The target is a DUF6431 domain-containing protein from Eubacteriales, possibly just one domain of it: MILMKKYHIVCKDGLYHAVSDENVCCPCCGGSLRVRDSKKRGIIMADGKIQVFLLRRLKCGTCGALHLELPDIFIPYKRYSRDVIERASAGRFPDCPAENSTIYRWSRQKDP

The starting design is a 74-residue minibinder: PFFLNFNPKSPADFNIMSDMLAEELFRAQKAGKLSPEEQRQFMEGWEEIDIMQDEWEAAQAAAGKGKKKKKKKQ

Backbone model:
Amino acid sequence: MILMKKYHIVCKDGLYHAVSDENVCCPCCGGSLRVRDSKKRGIIMADGKIQVFLLRRLKCGTCGALHLELPDIFIPYKRYSRDVIERASAGRFPDCPAENSTIYRWSRQKDP
Amino acid sequence: PFFLNFNPKSPADFNIMSDMLAEELFRAQKAGKLSPEEQRQFMEGWEEIDIMQDEWEAAQAAAGKGKKKKKKKQ
């Protein structure tokens, strides 16, 4: 998995793309990465709407590892955007789209 | 249940499923705000497609490696 920090968002026909503003190497071996394919991923935003991103999978030409490119809008394995999780966990989101039990679980996870 | 009789032949077949799910989502969101249950169903749909694709790709690799492993075990 490759977490993107510097990128810009482009929306094409309702589908979101994170276009990298930086070069990255394979986190496993430092080798060059090439786009192998893409997959769609939904994410629940602060307004309760789901945005659909087209995310790239990058394969290392040296070690063969396959990495999902993930904008930092996403937290790995979370259905809600980083902004939602952080605001709700801090108690700064009275109209949060997530249920209270979910917000409580996020609050327990934010240190590890 | 979009996936009941899905029999993929290539990675592209999973994109068809994902496109159908995205189209349904876009229509539902034009109608208004999704309920928490609707949100869960859509998110589970993409997660299910990802799981199915990962399992399918692993099975394809194992089928090829299984033939090679039979020769090596002899």

The site centres on the target's strands, where charged residues such as Lys39, Lys40 and Arg41 lie near Gly42 and the hydrophobic Ile44, Ile50 and Val52. Nearby target loops carry Arg79 and Glu99. The binder meets this surface with two helices and the loop between them.

Each design changes the parent sequence, the best binder so far, and is compared with it. All structures and effects on binding here are computer predictions, not measurements.

## Position 44

What does E44F do in the binder's second helix? It makes the modelled interaction much weaker. Binder Glu44 only grazes the target's Arg79, and with phenylalanine there the binder has no reliable placement. Losing a negative charge near a basic surface may matter, but so slight a contact explains little. The parent sequence stays.

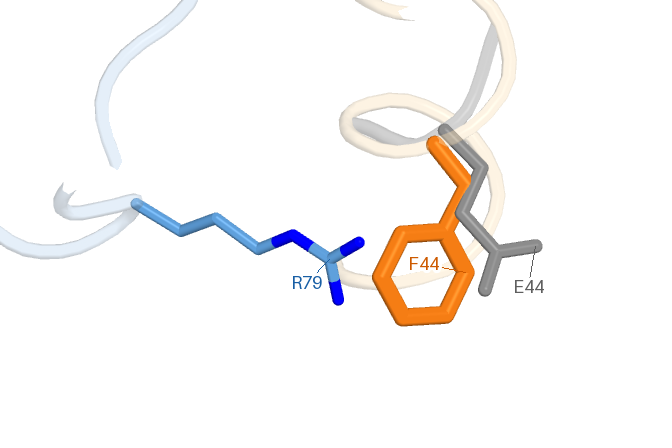
E44F overlaid on the parent's pose near target Arg79, with the old side chain gray, the new one orange and target residues blue. Only one of the repeated predictions is pictured each time, with dashes for its possible hydrogen bonds; the description keeps to bonds found in a majority of the models.

## Positions 15 and 57

How do N15Q and E57A fare, one in each helix? The pair is expected to reduce affinity and is dropped. The binder docks differently, with its Gln15 against the target's Arg41, whereas Asn15 just brushed target Ser38. Binder Ala57 cannot keep the glutamate's salt bridge to target Arg57. That is a plausible cost, though either change could be responsible.

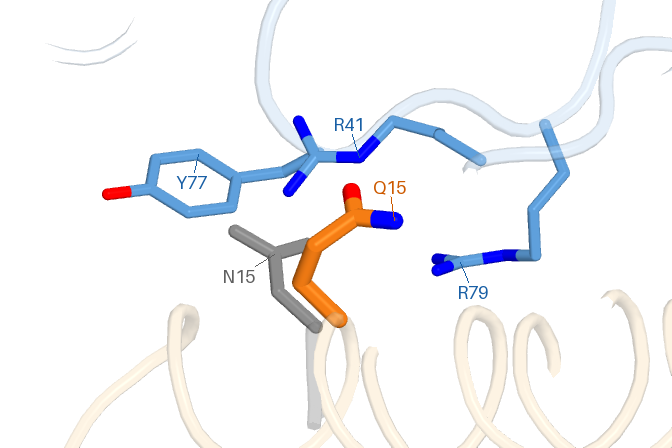
N15Q with target Arg41, Tyr77 and Arg79, the old binder overlaid on the new pose.

## Positions 40 and 46

What happens with R40H and W46F in the second helix? The modelled interaction stays about level, so neither is kept. Binder Arg40 had a salt bridge to target Glu99 but sat near the like charge of target Arg79, while His40 has no lasting partner. In a new binding orientation, binder Phe46 meets the target's Gly42, Ile44, Ile50 and Arg79, where tryptophan met Gly42 and Val52. Gains and losses may cancel.

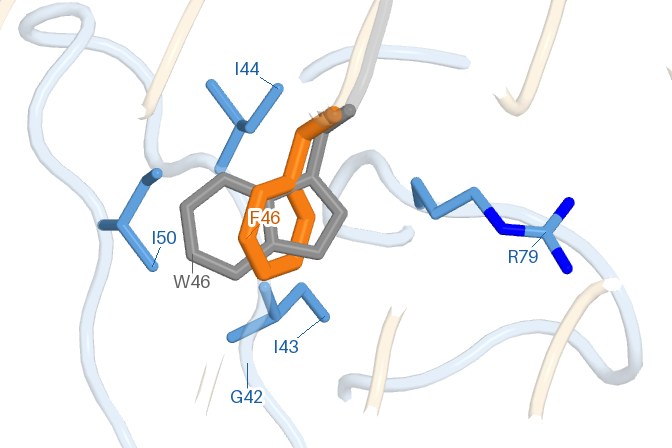
W46F with target Gly42, Ile44, Ile50 and Arg79, the old binder overlaid on the new pose.

## Positions 39 and 50

What about Q39M with D50N, also in the second helix? Predicted affinity falls sharply, and both are discarded. In the parent, binder Gln39 rests on target Ile44 and hydrogen-bonds to the backbone of target Gly48, while binder Asp50 forms salt bridges with target Lys39 and Arg41. Methionine lacks the amide and asparagine lacks the charge. No dependable pose emerges to show which loss matters.

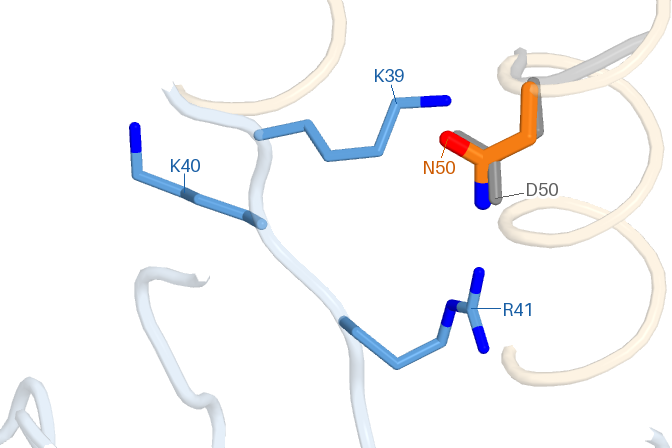
D50N overlaid on the parent's pose beside target Lys39, Lys40 and Arg41.

## Positions 25 and 26

How does the first helix take L25M and F26Y? The modelled interaction gets far weaker, and the parent stands. Binder Leu25 normally lies against target Ile50, and binder Phe26 against target Gly14 and Val52. The new design's placement is uncertain, but this greasy patch may be sensitive to a changed shape, an added hydroxyl or both.

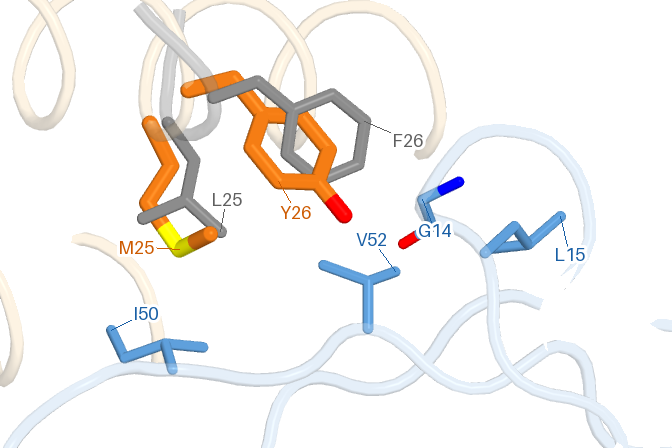
F26Y and L25M overlaid on the parent's pose near target Gly14, Leu15, Ile50 and Val52.

## Positions 22 and 36

What comes of A22V in the first helix and P36R in the second? Together they are expected to enhance affinity, and both enter the parent sequence. Neither old residue had a consistent contact. Now binder Val22 reaches target Val52, while binder Arg36 hydrogen-bonds to the backbone of target Pro97 and forms a salt bridge with target Glu99.

In exchange, binder Phe26 leaves that valine and binder Arg40 leaves that glutamate. Binder Met43 and Trp46 also pick up target Ile43 and Ile50, respectively. Better hydrophobic filling and a new hold on the loop could both contribute.

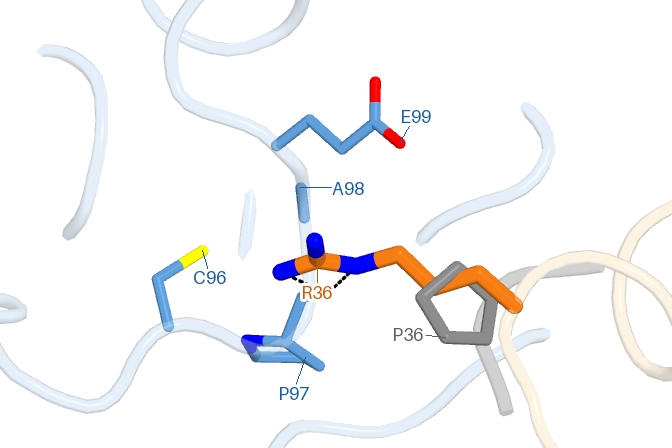
P36R beside target Cys96, Pro97, Ala98 and Glu99.

## Position 68

Does K68A, near the binder's C-terminus, matter? Predicted affinity is essentially unchanged, and lysine stays. Neither side chain engages the target consistently, which fits a position away from the interface.

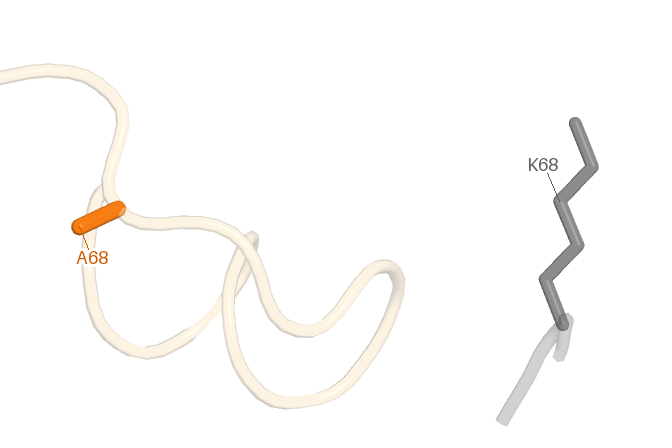
K68A with the old binder overlaid on the new pose and no target residue close enough to draw.

## Position 46

What does W46F do alone, in the updated parent? The modelled interaction gets stronger, and the change is kept. Binder Trp46 spanned the target's Gly42, Ile50 and Val52, while phenylalanine touches only Val52. Meanwhile binder Ser18 gains a hydrogen bond to target Lys40, and binder Val22 reaches target Leu15.

The smaller ring may let the first helix settle more snugly. The benefit seems to depend on context, since W46F brought no net gain alongside R40H in the starting design.

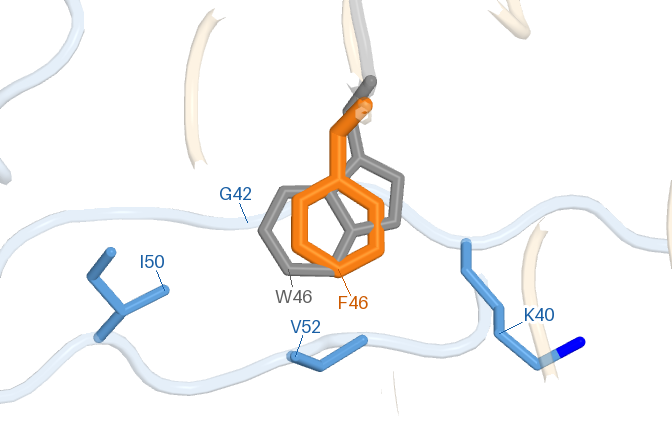
W46F with target Lys40, Gly42, Ile50 and Val52.

## Positions 25 and 57

What if L25F is combined with E57L? A large loss of affinity is predicted, so neither is adopted. The changes replace the binder's leucine against target Ile50 with a bulkier ring and remove its salt bridge to target Arg57, along with a like-charge approach to target Asp37. No trustworthy pose results. Crowding or lost charge pairing could be the cause.

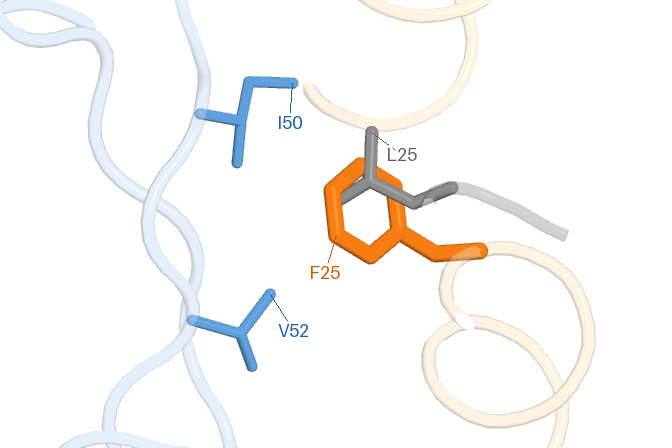
L25F near target Ile50 and Val52.

## Positions 40 and 50

How do R40K and D50F compare with the parent? The modelled interaction is about as strong, and the parent is retained. Binder Lys40 only skims target Arg79, which the arginine approached more closely. Binder Phe50 trades aspartate's salt bridges for contact with target Lys39, Arg41 and Leu68, plus a backbone hydrogen bond to that lysine. Binder Gln53 also meets target Lys39.

Packing may compensate for the lost charge pairs, so an acid at binder position 50 appears dispensable here.

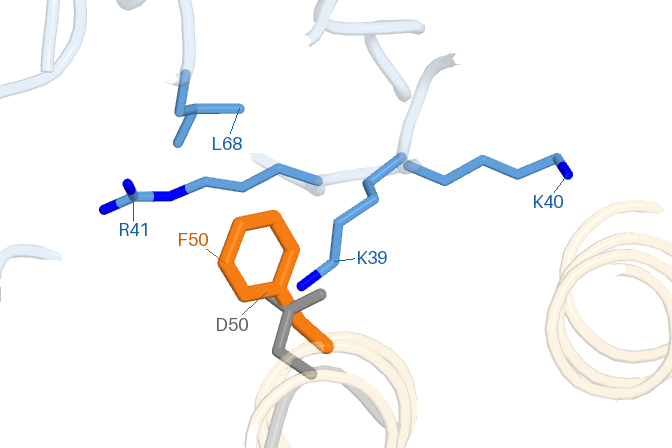
D50F among target Lys39, Lys40, Arg41 and Leu68.

## Positions 18 and 40

What is the effect of S18R with R40H? Expected affinity rises, and both are carried forward. Binder Arg18 gives up serine's hydrogen bond to target Lys40 but lies along target Lys39 and Lys40, despite their like charge. Binder His40 hydrogen-bonds to target Tyr80, whereas the arginine sat unfavorably near target Arg79.

Elsewhere, binder Asn15 bonds to the backbone of target Ser38, and binder Phe26 moves from target Gly14 to Val52 as binder Phe46 leaves that valine. The long arginine's packing and the histidine's new bond may both help, but their effects are not separated.

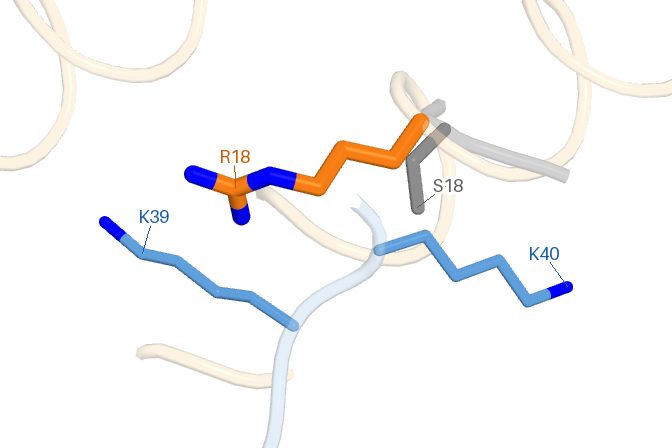
S18R beside target Lys39 and Lys40.

## Positions 26 and 36

Do F26L and R36Y shift the balance? The modelled interaction hardly changes, and neither is taken up. Binder Leu26 loses phenylalanine's contact with target Val52. Binder Tyr36 still leans on target Glu99 but lacks arginine's bond to the backbone of target Pro97. Binder His40 may offset these losses by hydrogen-bonding to target Arg79 and nestling against target Tyr80.

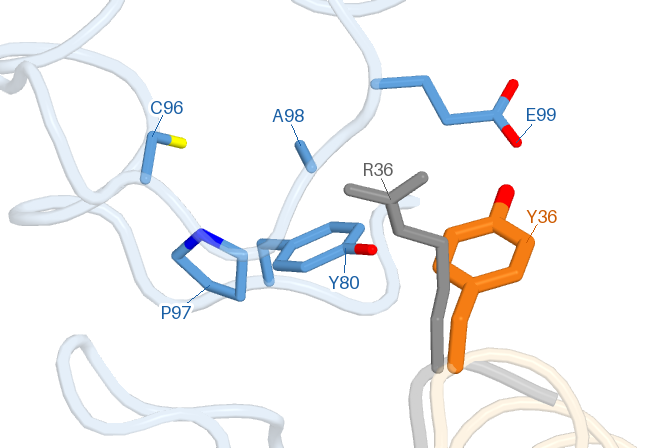
R36Y with target Tyr80, Pro97, Ala98 and Glu99.

## Positions 39 and 46

Where do Q39L and F46Y lead? They are expected to reduce affinity greatly and are set aside. Binder Leu39 keeps glutamine's contacts with target Ile44 and Gly48 and adds Ile50, but loses the backbone hydrogen bond. Binder Phe46, which in this parent covers target Lys40, Arg41 and Gly42, becomes a tyrosine touching only Arg41. Binder Leu34 also loses target Ile50.

Both designs that replace binder Gln39 fare far worse in the model, hinting that its amide matters, though each carries a second change.

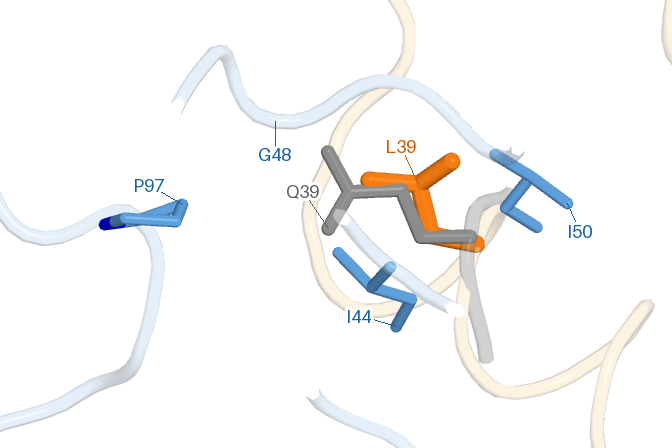
Q39L with target Ile44, Gly48, Ile50 and Pro97.

## Position 43

What does M43S do in the second helix? It weakens the modelled interaction, so methionine stays. Binder Met43 stretches across the target's Gly42, Ile43, Ile44, Ile50 and Arg79, while serine retains only Arg79. A short polar side chain probably leaves this hydrophobic patch unfilled.

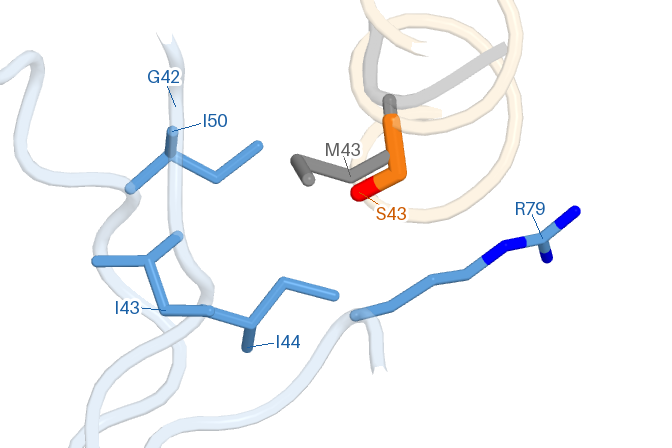
M43S with target Gly42, Ile43, Ile44, Ile50 and Arg79.

## Positions 18 and 43

And if R18L accompanies M43S? Predicted affinity drops steeply, and the parent is unchanged. The binder, deprived of both methionine's reach and the arginine that lay along target Lys39 and Lys40, finds no convincing placement. The loss exceeds that of M43S alone, suggesting that arginine suits binder position 18 better than leucine, at least in this background.

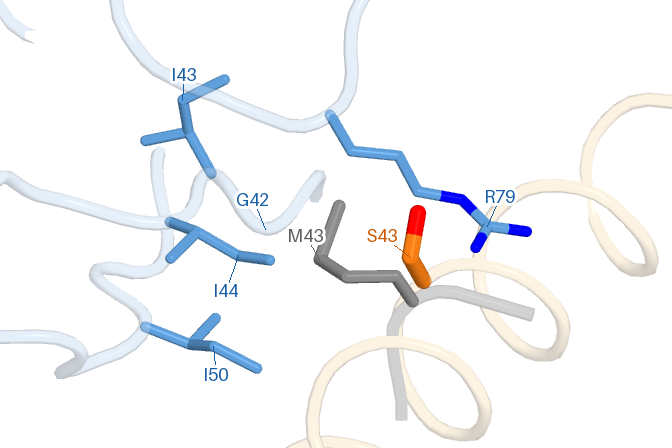
M43S overlaid on the parent's pose near target Gly42, Ile43, Ile44, Ile50 and Arg79.

## Positions 43 and 46

What follows from M43D with F46T? The modelled interaction becomes much weaker, and neither is kept. Binder Asp43 forms a salt bridge with target Arg79 but abandons the isoleucines, and binder Thr46 leaves target Lys40, Arg41 and Gly42 for that same arginine.

The binder slides, gaining some contacts while its Phe26 loses target Val52 and its Gln29 loses a hydrogen bond to the backbone of target Ile50. The new charge pair apparently cannot replace two large hydrophobic side chains.

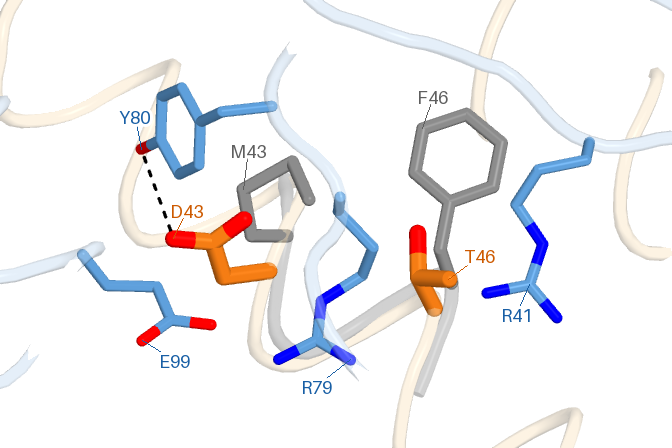
M43D and F46T with target Arg41, Arg79, Tyr80 and Glu99, the old binder overlaid on the new pose.

## Position 21

Does L21V in the first helix make a difference? No real change in affinity is predicted, and leucine remains. Neither residue has a persistent target contact, which likely explains the tolerance.

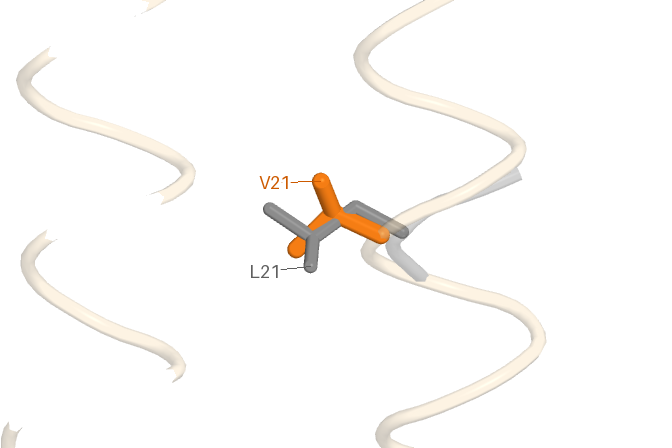
L21V, with no target residue close enough to draw.

## Position 47

What does E47D do in the second helix? The modelled interaction holds roughly steady, and glutamate stays. The shorter acid preserves the salt bridge to target Arg79 and adds one to target Arg41, while binder Phe46 loses target Lys40. Either acid seems to suit this basic spot.

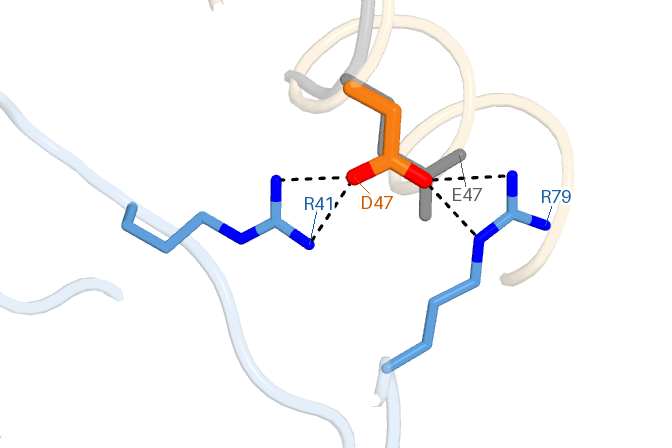
E47D with target Arg41 and Arg79.

## What this target wants

The best design carries S18R, A22V, P36R, R40H and W46F. Its modelled interaction is much stronger than the starting design's, and its interface is predicted with confidence.

Its sequence is: PFFLNFNPKSPADFNIMRDMLVEELFRAQKAGKLSREEQHQFMEGFEEIDIMQDEWEAAQAAAGKGKKKKKKKQ

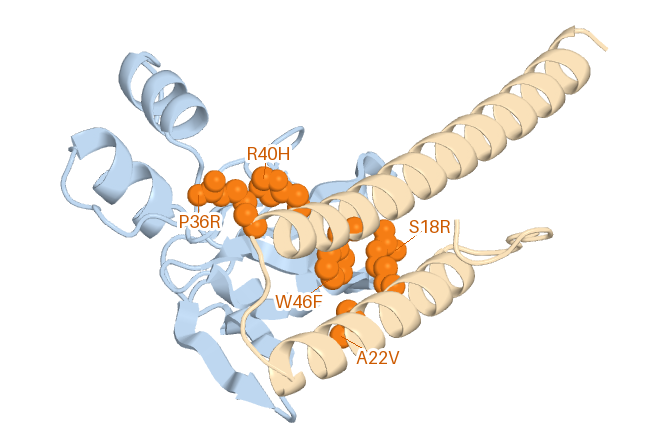
The final complex, with the target pale blue, the binder pale orange and the side chains that differ from the start as orange spheres.

The predictions favor a well-fitted hydrophobic centre. The clearest evidence is for a long nonpolar side chain at binder position 43, covering the target's isoleucines, and for phenylalanine over tryptophan at 46 once Val22 and Arg36 are present. Binder Val22, Leu25, Phe26 and Leu34 complete the cover over target Ile50 and Val52, although leucine at 26 is tolerated alongside R36Y.

Around that centre, they favor hydrogen bonds to the target's backbone from binder Gln29, Arg36 and Gln39, with binder His40 by target Tyr80 and binder Arg18 along the target's lysines. Binder acids at 19, 47, 50 and 57 match the basic surface, though 47 accepts either acid and 50 takes phenylalanine alongside R40K. Much of this rests on paired changes or on contacts alone.

The predictions argue against small polar residues at binder position 43 and phenylalanine at 44. They also caution against replacing binder Leu25, Gln39 or Glu57, or putting tyrosine at 26 or 46, though these changes are only tested in pairs.